The target is a bacterial protein containing a cupin type-2 domain. Its binding site combines short stretches of β-strand with neighbouring loops.

Target sequence: MSETIQAAGYLARQADTPEVREAWGTLFWMVGEKEMPGAEQTLGVVEIKPGQRNPLHSHPNCEELLFVLSGTCEHLLGDETFQMGPGSVIRIPRGVKHWARCTSDEPLRAVIAFSAPDRRAINHEGEGSA

The binder is an antibody Fv, which starts as: VH: QVQLQESGPGLVKPSETLSLTCTVSGFSVSTRGVHWVRQAPGKGLEWLGVINPGGDKDYNTPFTSRLTISVDTSKNQFSLKLSSVTAADTAVYYCARRHILYFVHWGQGTLVTVSS VL: EIVLTQSPDFQSVTPKEKVTITCRASQSVHKNLHWYQQKPDQSPKLLIKHASTLESGIPSRFSGSGSGTDFTLTINSLEAEDAATYYCQQSDSDIITFGQGTKLEIK

The two are predicted to dock like this:
């Protein structure tokens, strides 16, 4: 039986964190205003399936860091793409459109951190792509 | 290393379409986008828009109905089309490459005059 | 749209003078504010990035400061070659905007 991380307020484990499943991968939100009331940052783990990417999006209220734990990806950041592997980090400034596409045979796993406890996202899928 | 060069007609008639190309070298058009910026004579810089890798586009609000930015990967070229031009569209047009947030590489610019 | 308002529009300056140019944003752009120098008939040149970081190859007499809505470009001990138009640019939004420009001329 998974423990609710809200009862602890200060410690979370990914294994006890609810999965947010998407067609392209899975998110684990471990720290944030809902998960740990009083937090000043957001932190989670993202898993992206081989060959898949998360949607094109931006964060109007915060900066993001993405640190690769395992796997490899191509990461879009504004008007550039970057290749990333384990131990690398990318800083995603506020308002910059981005996605990560898993390029390895195993899933991409990464820590994602945000400079606000209430991270917001704007979905840009379909803008200009038609 | 990184070079951008604008080209196109220097004179365009009112109500017609202004059409420019930006030929690039020193980077792959599949991994890097290009921005368009213009400057009317004696005036400041005005950002027009961008096409990013993957085809996503952003246009400055006044131009959303008239502006098309595109890329041709086989020619290493970006294109700008601005329809229904008037004398107010007379400007030097630049293509520029941004390093995430700020512009590092600029073309020389090409003057386009809108006149009958 | 984020409007950037520079002051002054124009300034006649003497070599060796300290010159201050300001840029005010209509809303916070945090530190996503960059400065460019443009000489006549030339493309803009990046001077300062992220409000205060000097671009490689730019003389140390140039400096930048500020965050949020109020930003300053400073030229300590102006040189004749610094006669140019200066622009601020924000990148806090998908829609990029520039200030209207500040022209410096040598007296």
């Amino acid at each position: 039986m998974s423990e609710t991380i809200q009862a602890a307020g200060y410690l979370a484990r990914q294994a006890d964190t609810p999965e947010v499943r998407e067609a392209w991968g899975t998110l684990f939100w471990m720290v944030g205003e809902k998960e740990m009331p009083g937090a000043e940052q957001t932190l989670g783990v993202v898993e992206i399936k081989p060959g898949q990417r998360n949607p094109l999006h931006s964060h109007p209220n915060c900066e993001e860091l993405l640190f690769v734990l395992s796997g490899t990806c191509e990461h879009l950041l504004g008007d550039e793409t970057f290749q990333m592997g384990p131990g690398s980090v990318i800083r995603i400034p506020r308002g910059v459109k981005h996605w990560a596409r898993c390029t390895s045979d195993e899933p991409l796993r990464a820590v994602i951190a945000f400079s606000a406890p209430d991270r917001r996202a704007i979905n840009h899928e379909g803008e200009g792509s038609a | 290393q990184v070079q951008l060069q604008e080209s196109g007609p220097g004179l365009v008639k009112p109500s017609e379409t202004l059409s420019l190309t930006c030929t690039v070298s020193g980077f792959s058009v599949s991994t890097r986008g290009v921005h368009w910026v213009r400057q009317a004579p004696g005036k400041g810089l005005e950002w027009l828009g961008v096409i990013n890798p993957g085809g996503d586009k952003d246009y400055n609000t006044p131009f959303t109905s008239r502006l098309t930015i595109s890329v041709d990967t086989s020619k290493n070229q970006f294109s700008l089309k601005l329809s229904s031009v008037t004398a107010a569209d007379t400007a030097v047009y630049y293509c520029a490459r941004r390093h995430i947030l700020y512009f590092v590489h600029w073309g020389q610019g090409t003057l386009v005059t809108v006149s009958s | 749209e984020i409007v950037l308002t520079q002051s002054p529009d124009f300034q006649s300056v003497t070599p060796k003078e300290k010159v201050t140019i300001t840029c005010r944003a209509s809303q916070s752009v945090h530190k996503n504010l960059h400065w460019y120098q443009q000489k006549p008939d030339q493309s803009p040149k990046l001077l300062i990035k992220h409000a205060s970081t000097l671009e490689s190859g730019i003389p140390s007499r140039f400096s930048g400061s500020g965050s949020g809505t109020d930003f300053t470009l400073t030229i300590n001990s102006l040189e004749a070659e610094d006669a140019a138009t200066y622009y601020c640019q924000q990148s806090d939004s998908d829609i990029i905007t520039f200030g209207q420009g500040t022209k410096l001329e040598i007296k």

The target's strands present acidic Asp79 and Glu80 at or near their edge, beside hydrophobic Leu76, Leu77 and Phe82. Its loops supply Pro93, basic Arg94 and Lys97, and acidic Glu125 and Glu127. Binder residues carry H: for the heavy chain or L: for the light, target residues have no prefix, and numbering is sequential along each chain. All structures and binding outcomes here are computer predictions, not measurements. Each design is compared with the parent sequence, the best found up to that point.

## Design 1: CDR-L1

Is complex formation with the target favoured or disfavoured by L:Asn32→Leu? It is predicted to be disfavoured, and the mutation is dropped. L:Asn32 only grazes Arg94, yet the leucine variant cannot be placed reliably on the target. A hydrophobic group may suit this charged neighbour poorly, though so faint a contact explains little.

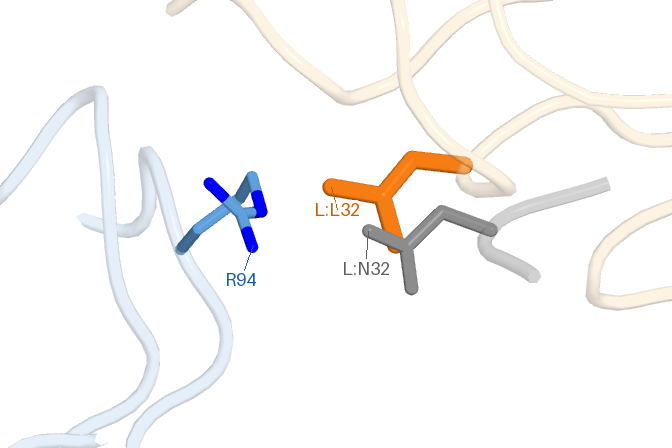
L:Asn32→Leu beside Arg94, with the old side chain grey, the new one orange and the target blue. In every panel, a dashed line is a polar contact in that particular model; a bond that most other predictions lack is treated as absent in the text.

## Design 2: CDR-H1

Does H:Arg32→His/H:His35→Tyr sacrifice binding strength? Yes, predicted strength falls, so the parent sequence stays. H:Arg32 forms a salt bridge with Glu80 and H:His35 hydrogen-bonds to Asp79, whereas the variant has no dependable bound structure. A shorter, mostly neutral histidine may lose the bridge, or tyrosine may crowd Asp79.

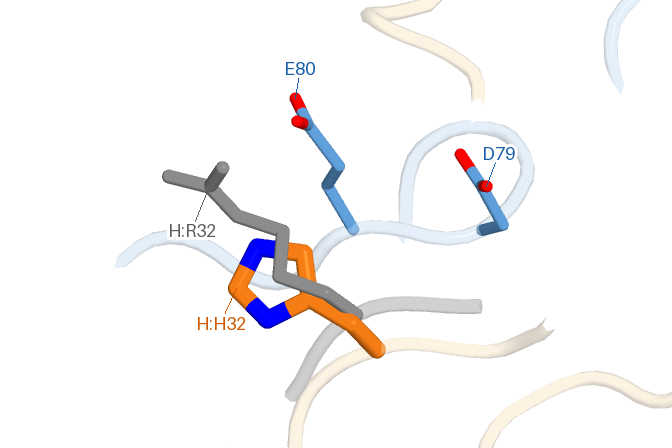
H:Arg32→His with target Asp79 and Glu80.

## Design 3: CDR-H3

In the computational model, does H:Leu101→Val tighten or loosen the complex? Neither; modelled binding is about the same, and leucine stays. Both side chains rest against Pro93, suggesting that a smaller hydrophobic group suffices. Elsewhere, L:Asp92 gains a salt bridge with Arg94 and H:Asp56 is no longer close to Glu127, without net benefit.

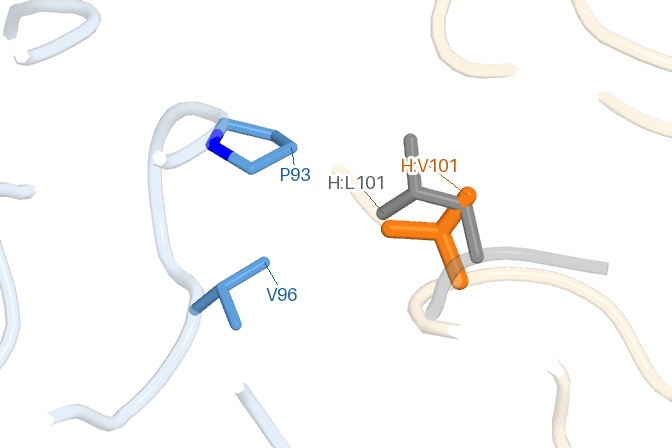
H:Leu101→Val with target Pro93 and Val96.

## Design 4: CDR-H2

Does H:Asp56→Glu favour or disfavour complex formation? The prediction favours it, and this becomes the parent sequence. The aspartate touches Leu56 and pairs with Lys97, but lies near the like charge of Glu127. The longer glutamate keeps only the Leu56 contact. Meanwhile, L:Asp94 takes up a salt bridge with Lys97, and H:Arg98 gains one with Asp79. The benefit may come from this wider rearrangement of charge pairs.

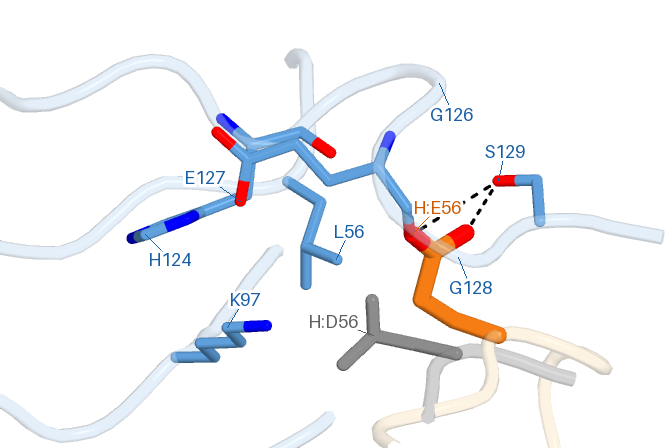
H:Asp56→Glu among target residues including Leu56, Lys97 and Glu127.

## Design 5: CDR-H2 and CDR-L3

Is binding strength sacrificed by H:Asn52→Asp/L:Asp94→Ser? Yes, computed binding weakens, and neither mutation is kept. H:Asp52 still touches Leu76 but loses the asparagine's contact with Asp79, perhaps because the two acids repel. L:Ser94 lies against Lys97 without the former salt bridge. Either loss could matter, despite added packing between L:Asp92 and Arg94.

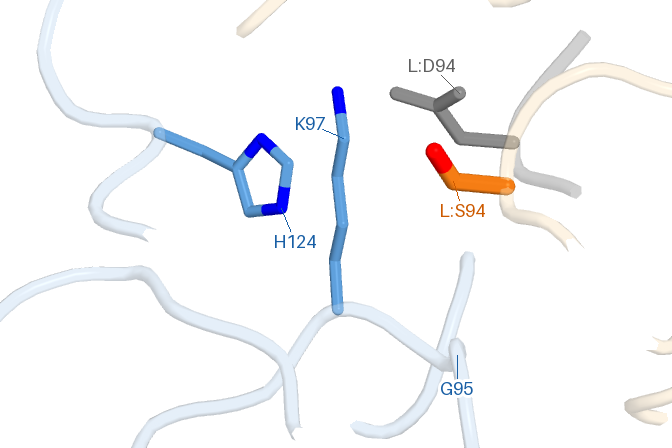
L:Asp94→Ser with target Gly95, Lys97 and His124.

## Design 6: CDR-H2 and CDR-H3

Does H:Asp58→Gln/H:Leu101→Met tighten or loosen the modelled complex? It tightens the modelled complex, and both mutations join the parent sequence. H:Gln58 replaces a salt bridge to Lys97 with a hydrogen bond, while flexible H:Met101 maintains the packing against Pro93. New hydrogen bonds also link H:Glu56 to Trp99 and H:His99 to Glu80. These may contribute, but neither mutation can be credited alone.

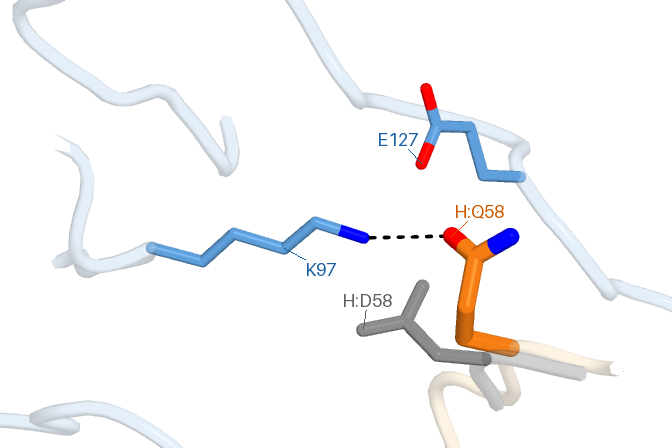
H:Asp58→Gln with target Lys97 and Glu127.

## Design 7: CDR-H2 and CDR-L3

Is complex formation favoured or disfavoured by H:Gln58→Ser/L:Asp94→Glu? It is disfavoured in the prediction, so the pair is set aside. The short H:Ser58 hardly reaches Lys97, losing the glutamine's hydrogen bond. L:Glu94 retains the salt bridge to Lys97 and adds a hydrogen bond to His124, but remains near Glu127. Lost reach at H:58 is a plausible cause, though it is not tested separately.

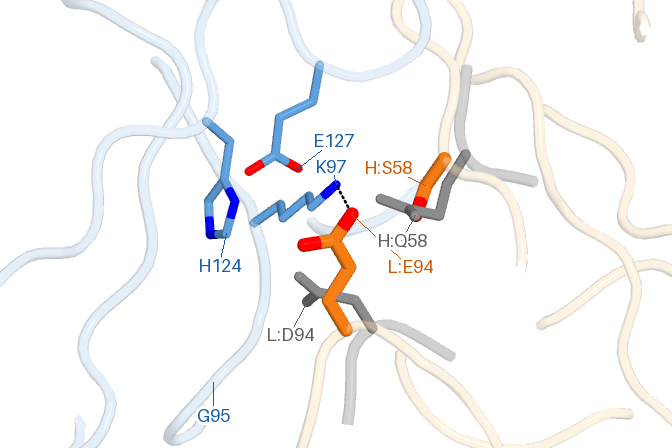
H:Gln58→Ser/L:Asp94→Glu with target Gly95, Lys97, His124 and Glu127.

## Design 8: CDR-H1

Does H:Thr31→His/H:Arg32→Tyr sacrifice binding strength? Yes, predicted strength drops sharply, and the parent sequence stands. H:Thr31 bonds backbone to backbone with Thr81, next to the salt bridge between H:Arg32 and Glu80. No convincing complex emerges for the variant. Tyrosine cannot supply arginine's charge, and two adjacent rings might also disturb the backbone pairing.

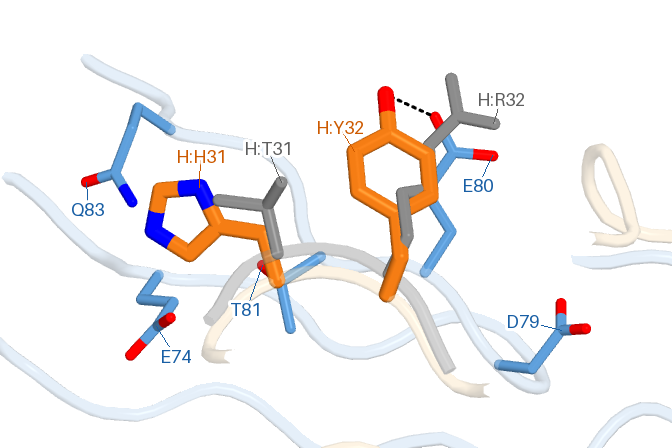
H:Thr31→His/H:Arg32→Tyr near target Asp79, Glu80 and Thr81.

## Design 9: CDR-H1 and CDR-H3

In the model, does H:Gly33→Asn/H:Arg98→Tyr tighten or loosen the complex? It loosens the modelled complex greatly and is discarded. Both original residues hold Asp79, H:Gly33 through a backbone hydrogen bond and H:Arg98 through packing and a salt bridge. The variant's placement is uncertain, but it removes a positive charge and adds bulk around this target acid, and either could be costly.

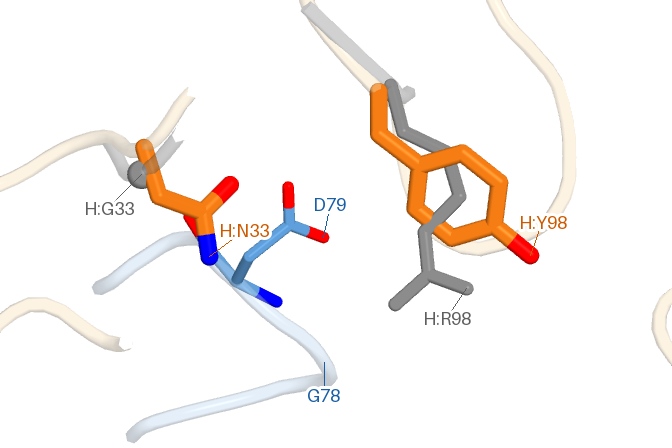
H:Gly33→Asn/H:Arg98→Tyr laid onto the parent's pose, with target Gly78 and Asp79.

## Design 10: CDR-H1 and CDR-L3

Does H:Gly33→Leu/L:Asp92→Tyr favour or disfavour complex formation? Formation is predicted to be strongly disfavoured, leaving the parent sequence unchanged. Leucine may obstruct the close approach of H:Gly33 to the Asp79 backbone, while tyrosine removes the charge that pairs L:Asp92 with Arg94. With no trustworthy structure for the variant, both explanations remain inferences.

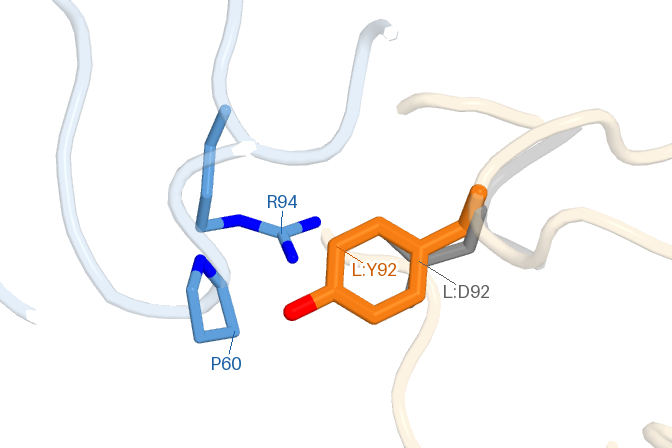
L:Asp92→Tyr laid onto the parent's pose, with target Pro60 and Arg94.

## Design 11: CDR-H3

Does H:Arg98→Lys/H:Ile100→Leu cost binding strength? Yes, the computed loss is large, and both mutations are rejected. H:Arg98 pairs with Asp79, while H:Ile100 nestles against Leu77, Glu80 and Phe82 and makes a backbone hydrogen bond with Glu80. The variant preserves charge and hydrophobicity, yet finds no clear binding arrangement. Shape probably matters: lysine lacks arginine's flat hydrogen-bonding group, and leucine branches farther from the backbone than isoleucine.

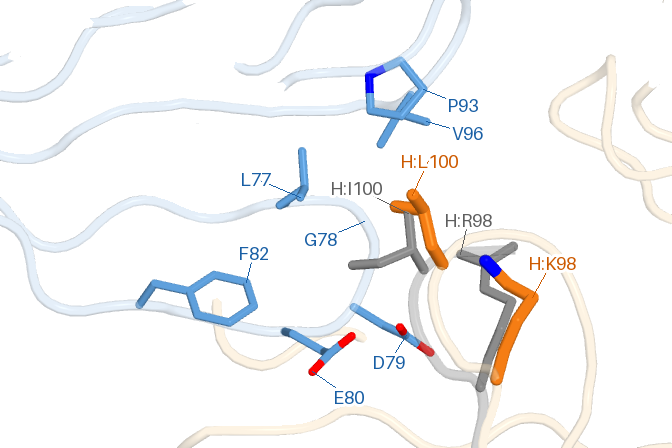
H:Arg98→Lys/H:Ile100→Leu among target residues including Leu77, Asp79, Glu80 and Phe82.

## Design 12: CDR-H1

Is the modelled complex tightened or loosened by H:Gly33→His? It is much looser in the model, so glycine stays. Glycine bonds to the Asp79 backbone, whereas the histidine variant cannot be positioned with confidence. This single mutation isolates the position, and suggests that the contact leaves little room for a side chain or needs glycine's backbone freedom.

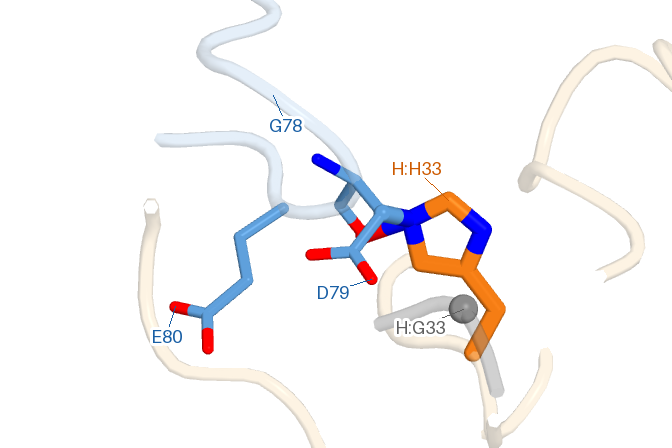
H:Gly33→His with target Gly78, Asp79 and Glu80.

## Design 13: CDR-H1 and CDR-H2

Is complex formation favoured or disfavoured by H:Gly33→Arg/H:Asn52→Gly? It is heavily disfavoured in the prediction, and the design is dropped. No reliable bound structure results. Arginine could in principle attract Asp79, but its bulk probably disrupts the backbone contact made by H:Gly33. The other mutation removes the H:Asn52 side chain from beside Leu76 and Asp79, which may add to the loss.

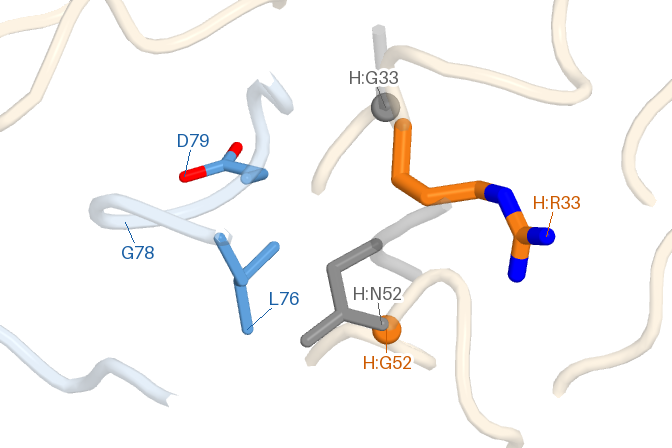
H:Gly33→Arg/H:Asn52→Gly with target Leu76, Gly78 and Asp79.

## Design 14: CDR-L1

Does L:His30→Tyr sacrifice binding strength? No, predicted strength is roughly preserved, though without a gain the parent sequence keeps histidine. L:His30 both lies against Arg94 and hydrogen-bonds to it, while tyrosine retains only the packing. A ring beside this arginine may matter more than that particular hydrogen bond.

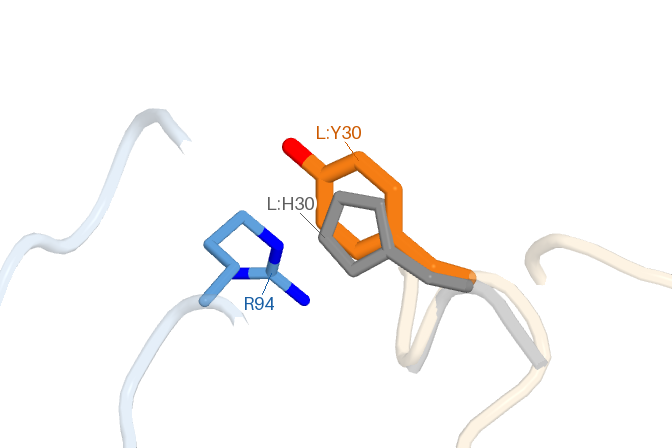
L:His30→Tyr with target Arg94.

## Design 15: CDR-H3 and CDR-L1

In the model, does H:Ile100→Leu/L:His30→Trp tighten or loosen the complex? It loosens the predicted complex severely, and neither mutation is retained. The variant's contacts are too uncertain to read. Leucine may fit Leu77 and Phe82 less well than isoleucine, or tryptophan may be too large beside Arg94. H:Ile100→Leu also appears in design 11, which makes it suspect, but it is not tested alone.

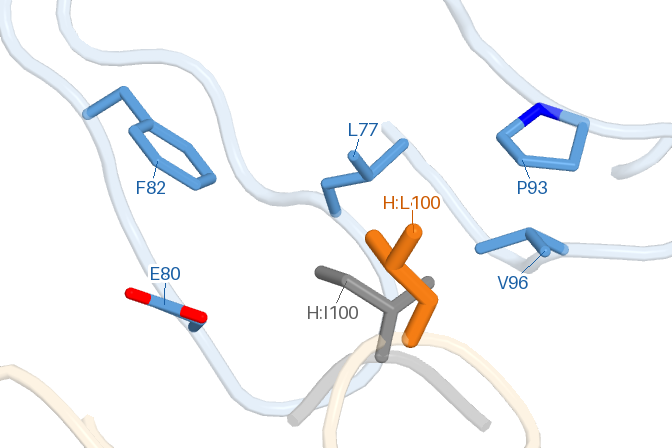
H:Ile100→Leu among target residues including Leu77, Glu80 and Phe82.

## Design 16: CDR-H1 and CDR-H2

Does H:Gly33→Arg/H:Gly54→Leu favour or disfavour complex formation? The computation strongly disfavours it, and the parent sequence holds. H:Gly33 bonds to Asp79 and H:Gly54 merely brushes Trp99, while the variant has no well-defined placement. Crowding at H:33 would fit every other replacement there, so the effect of H:Leu54 remains unknown.

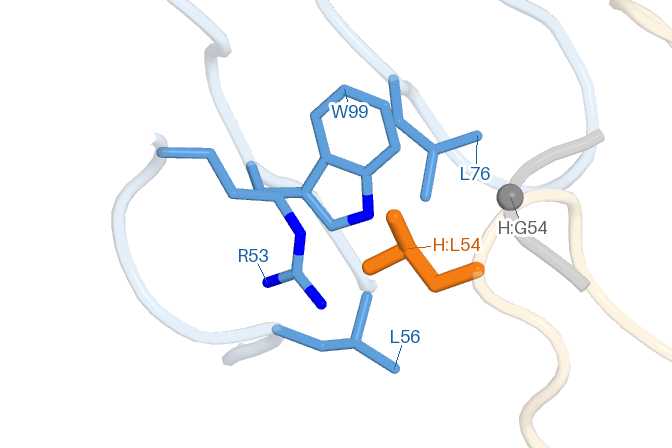
H:Gly54→Leu laid onto the parent's pose, with target Arg53, Leu56, Leu76 and Trp99.

## Design 17: CDR-H2 and CDR-H3

Is binding strength sacrificed by H:Gln58→Asp/H:Val104→Asp? No, predicted strength improves, and both mutations are kept. Restoring H:Asp58 turns the hydrogen bond with Lys97 back into a salt bridge, although it places a negative charge near Glu127. Neither valine nor aspartate at H:104 makes lasting contact with the target. The gain could reflect the bridge, an indirect effect on CDR-H3, or both.

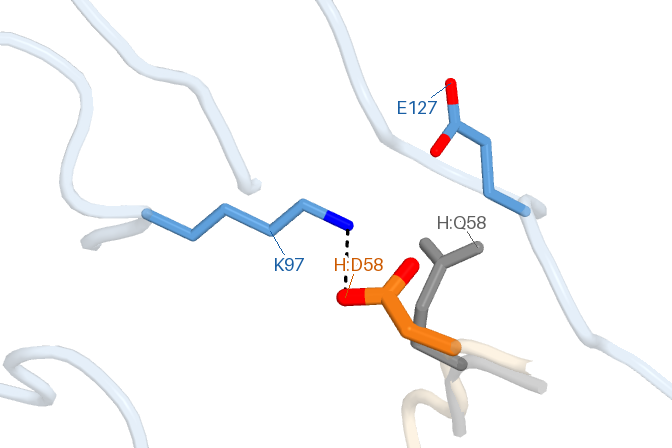
H:Gln58→Asp with target Lys97 and Glu127.

## What this target asks of a binder

Design 17 is the best overall, with the sequence: VH: QVQLQESGPGLVKPSETLSLTCTVSGFSVSTRGVHWVRQAPGKGLEWLGVINPGGEKDYNTPFTSRLTISVDTSKNQFSLKLSSVTAADTAVYYCARRHIMYFDHWGQGTLVTVSS VL: EIVLTQSPDFQSVTPKEKVTITCRASQSVHKNLHWYQQKPDQSPKLLIKHASTLESGIPSRFSGSGSGTDFTLTINSLEAEDAATYYCQQSDSDIITFGQGTKLEIK

It differs from the start by H:Asp56→Glu/H:Leu101→Met/H:Val104→Asp. Its predicted binding is far better than the starting design's, with moderate confidence in the modelled interface.

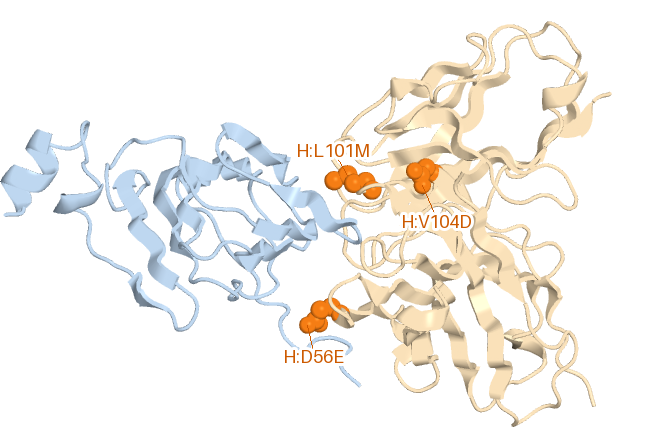
The whole final complex, with the target pale blue, the binder pale orange and side chains that differ from the start as orange spheres.

The predictions favour a close heavy-chain fit around target Asp79, Glu80 and Thr81. H:Thr31 and H:Gly33 provide backbone pairing, H:Arg32 and H:Arg98 supply positive charge, and H:His35 and H:His99 add hydrogen bonds. Beside them, H:Asn52 and H:Pro53 cover Leu76, and H:Ile100 fits against Leu77 and Phe82. Pro93 appears less selective, accepting leucine, valine or methionine at H:101.

Around the target's basic loop, the favoured design is acidic, with H:Asp58 and L:Asp94 facing Lys97 and L:Asp92 facing Arg94. Glutamine can also reach Lys97 from H:58, and either histidine or tyrosine serves at L:30. Glutamate at H:56, against Leu56, is the only predicted improvement traced to a single mutation.

Above all, the predictions argue against replacing H:Gly33, and they also disfavour leucine at L:32. Evidence from paired mutations advises caution about altering H:Arg32, H:Arg98 or H:Ile100, even conservatively, and about removing the acids at L:92 and L:94.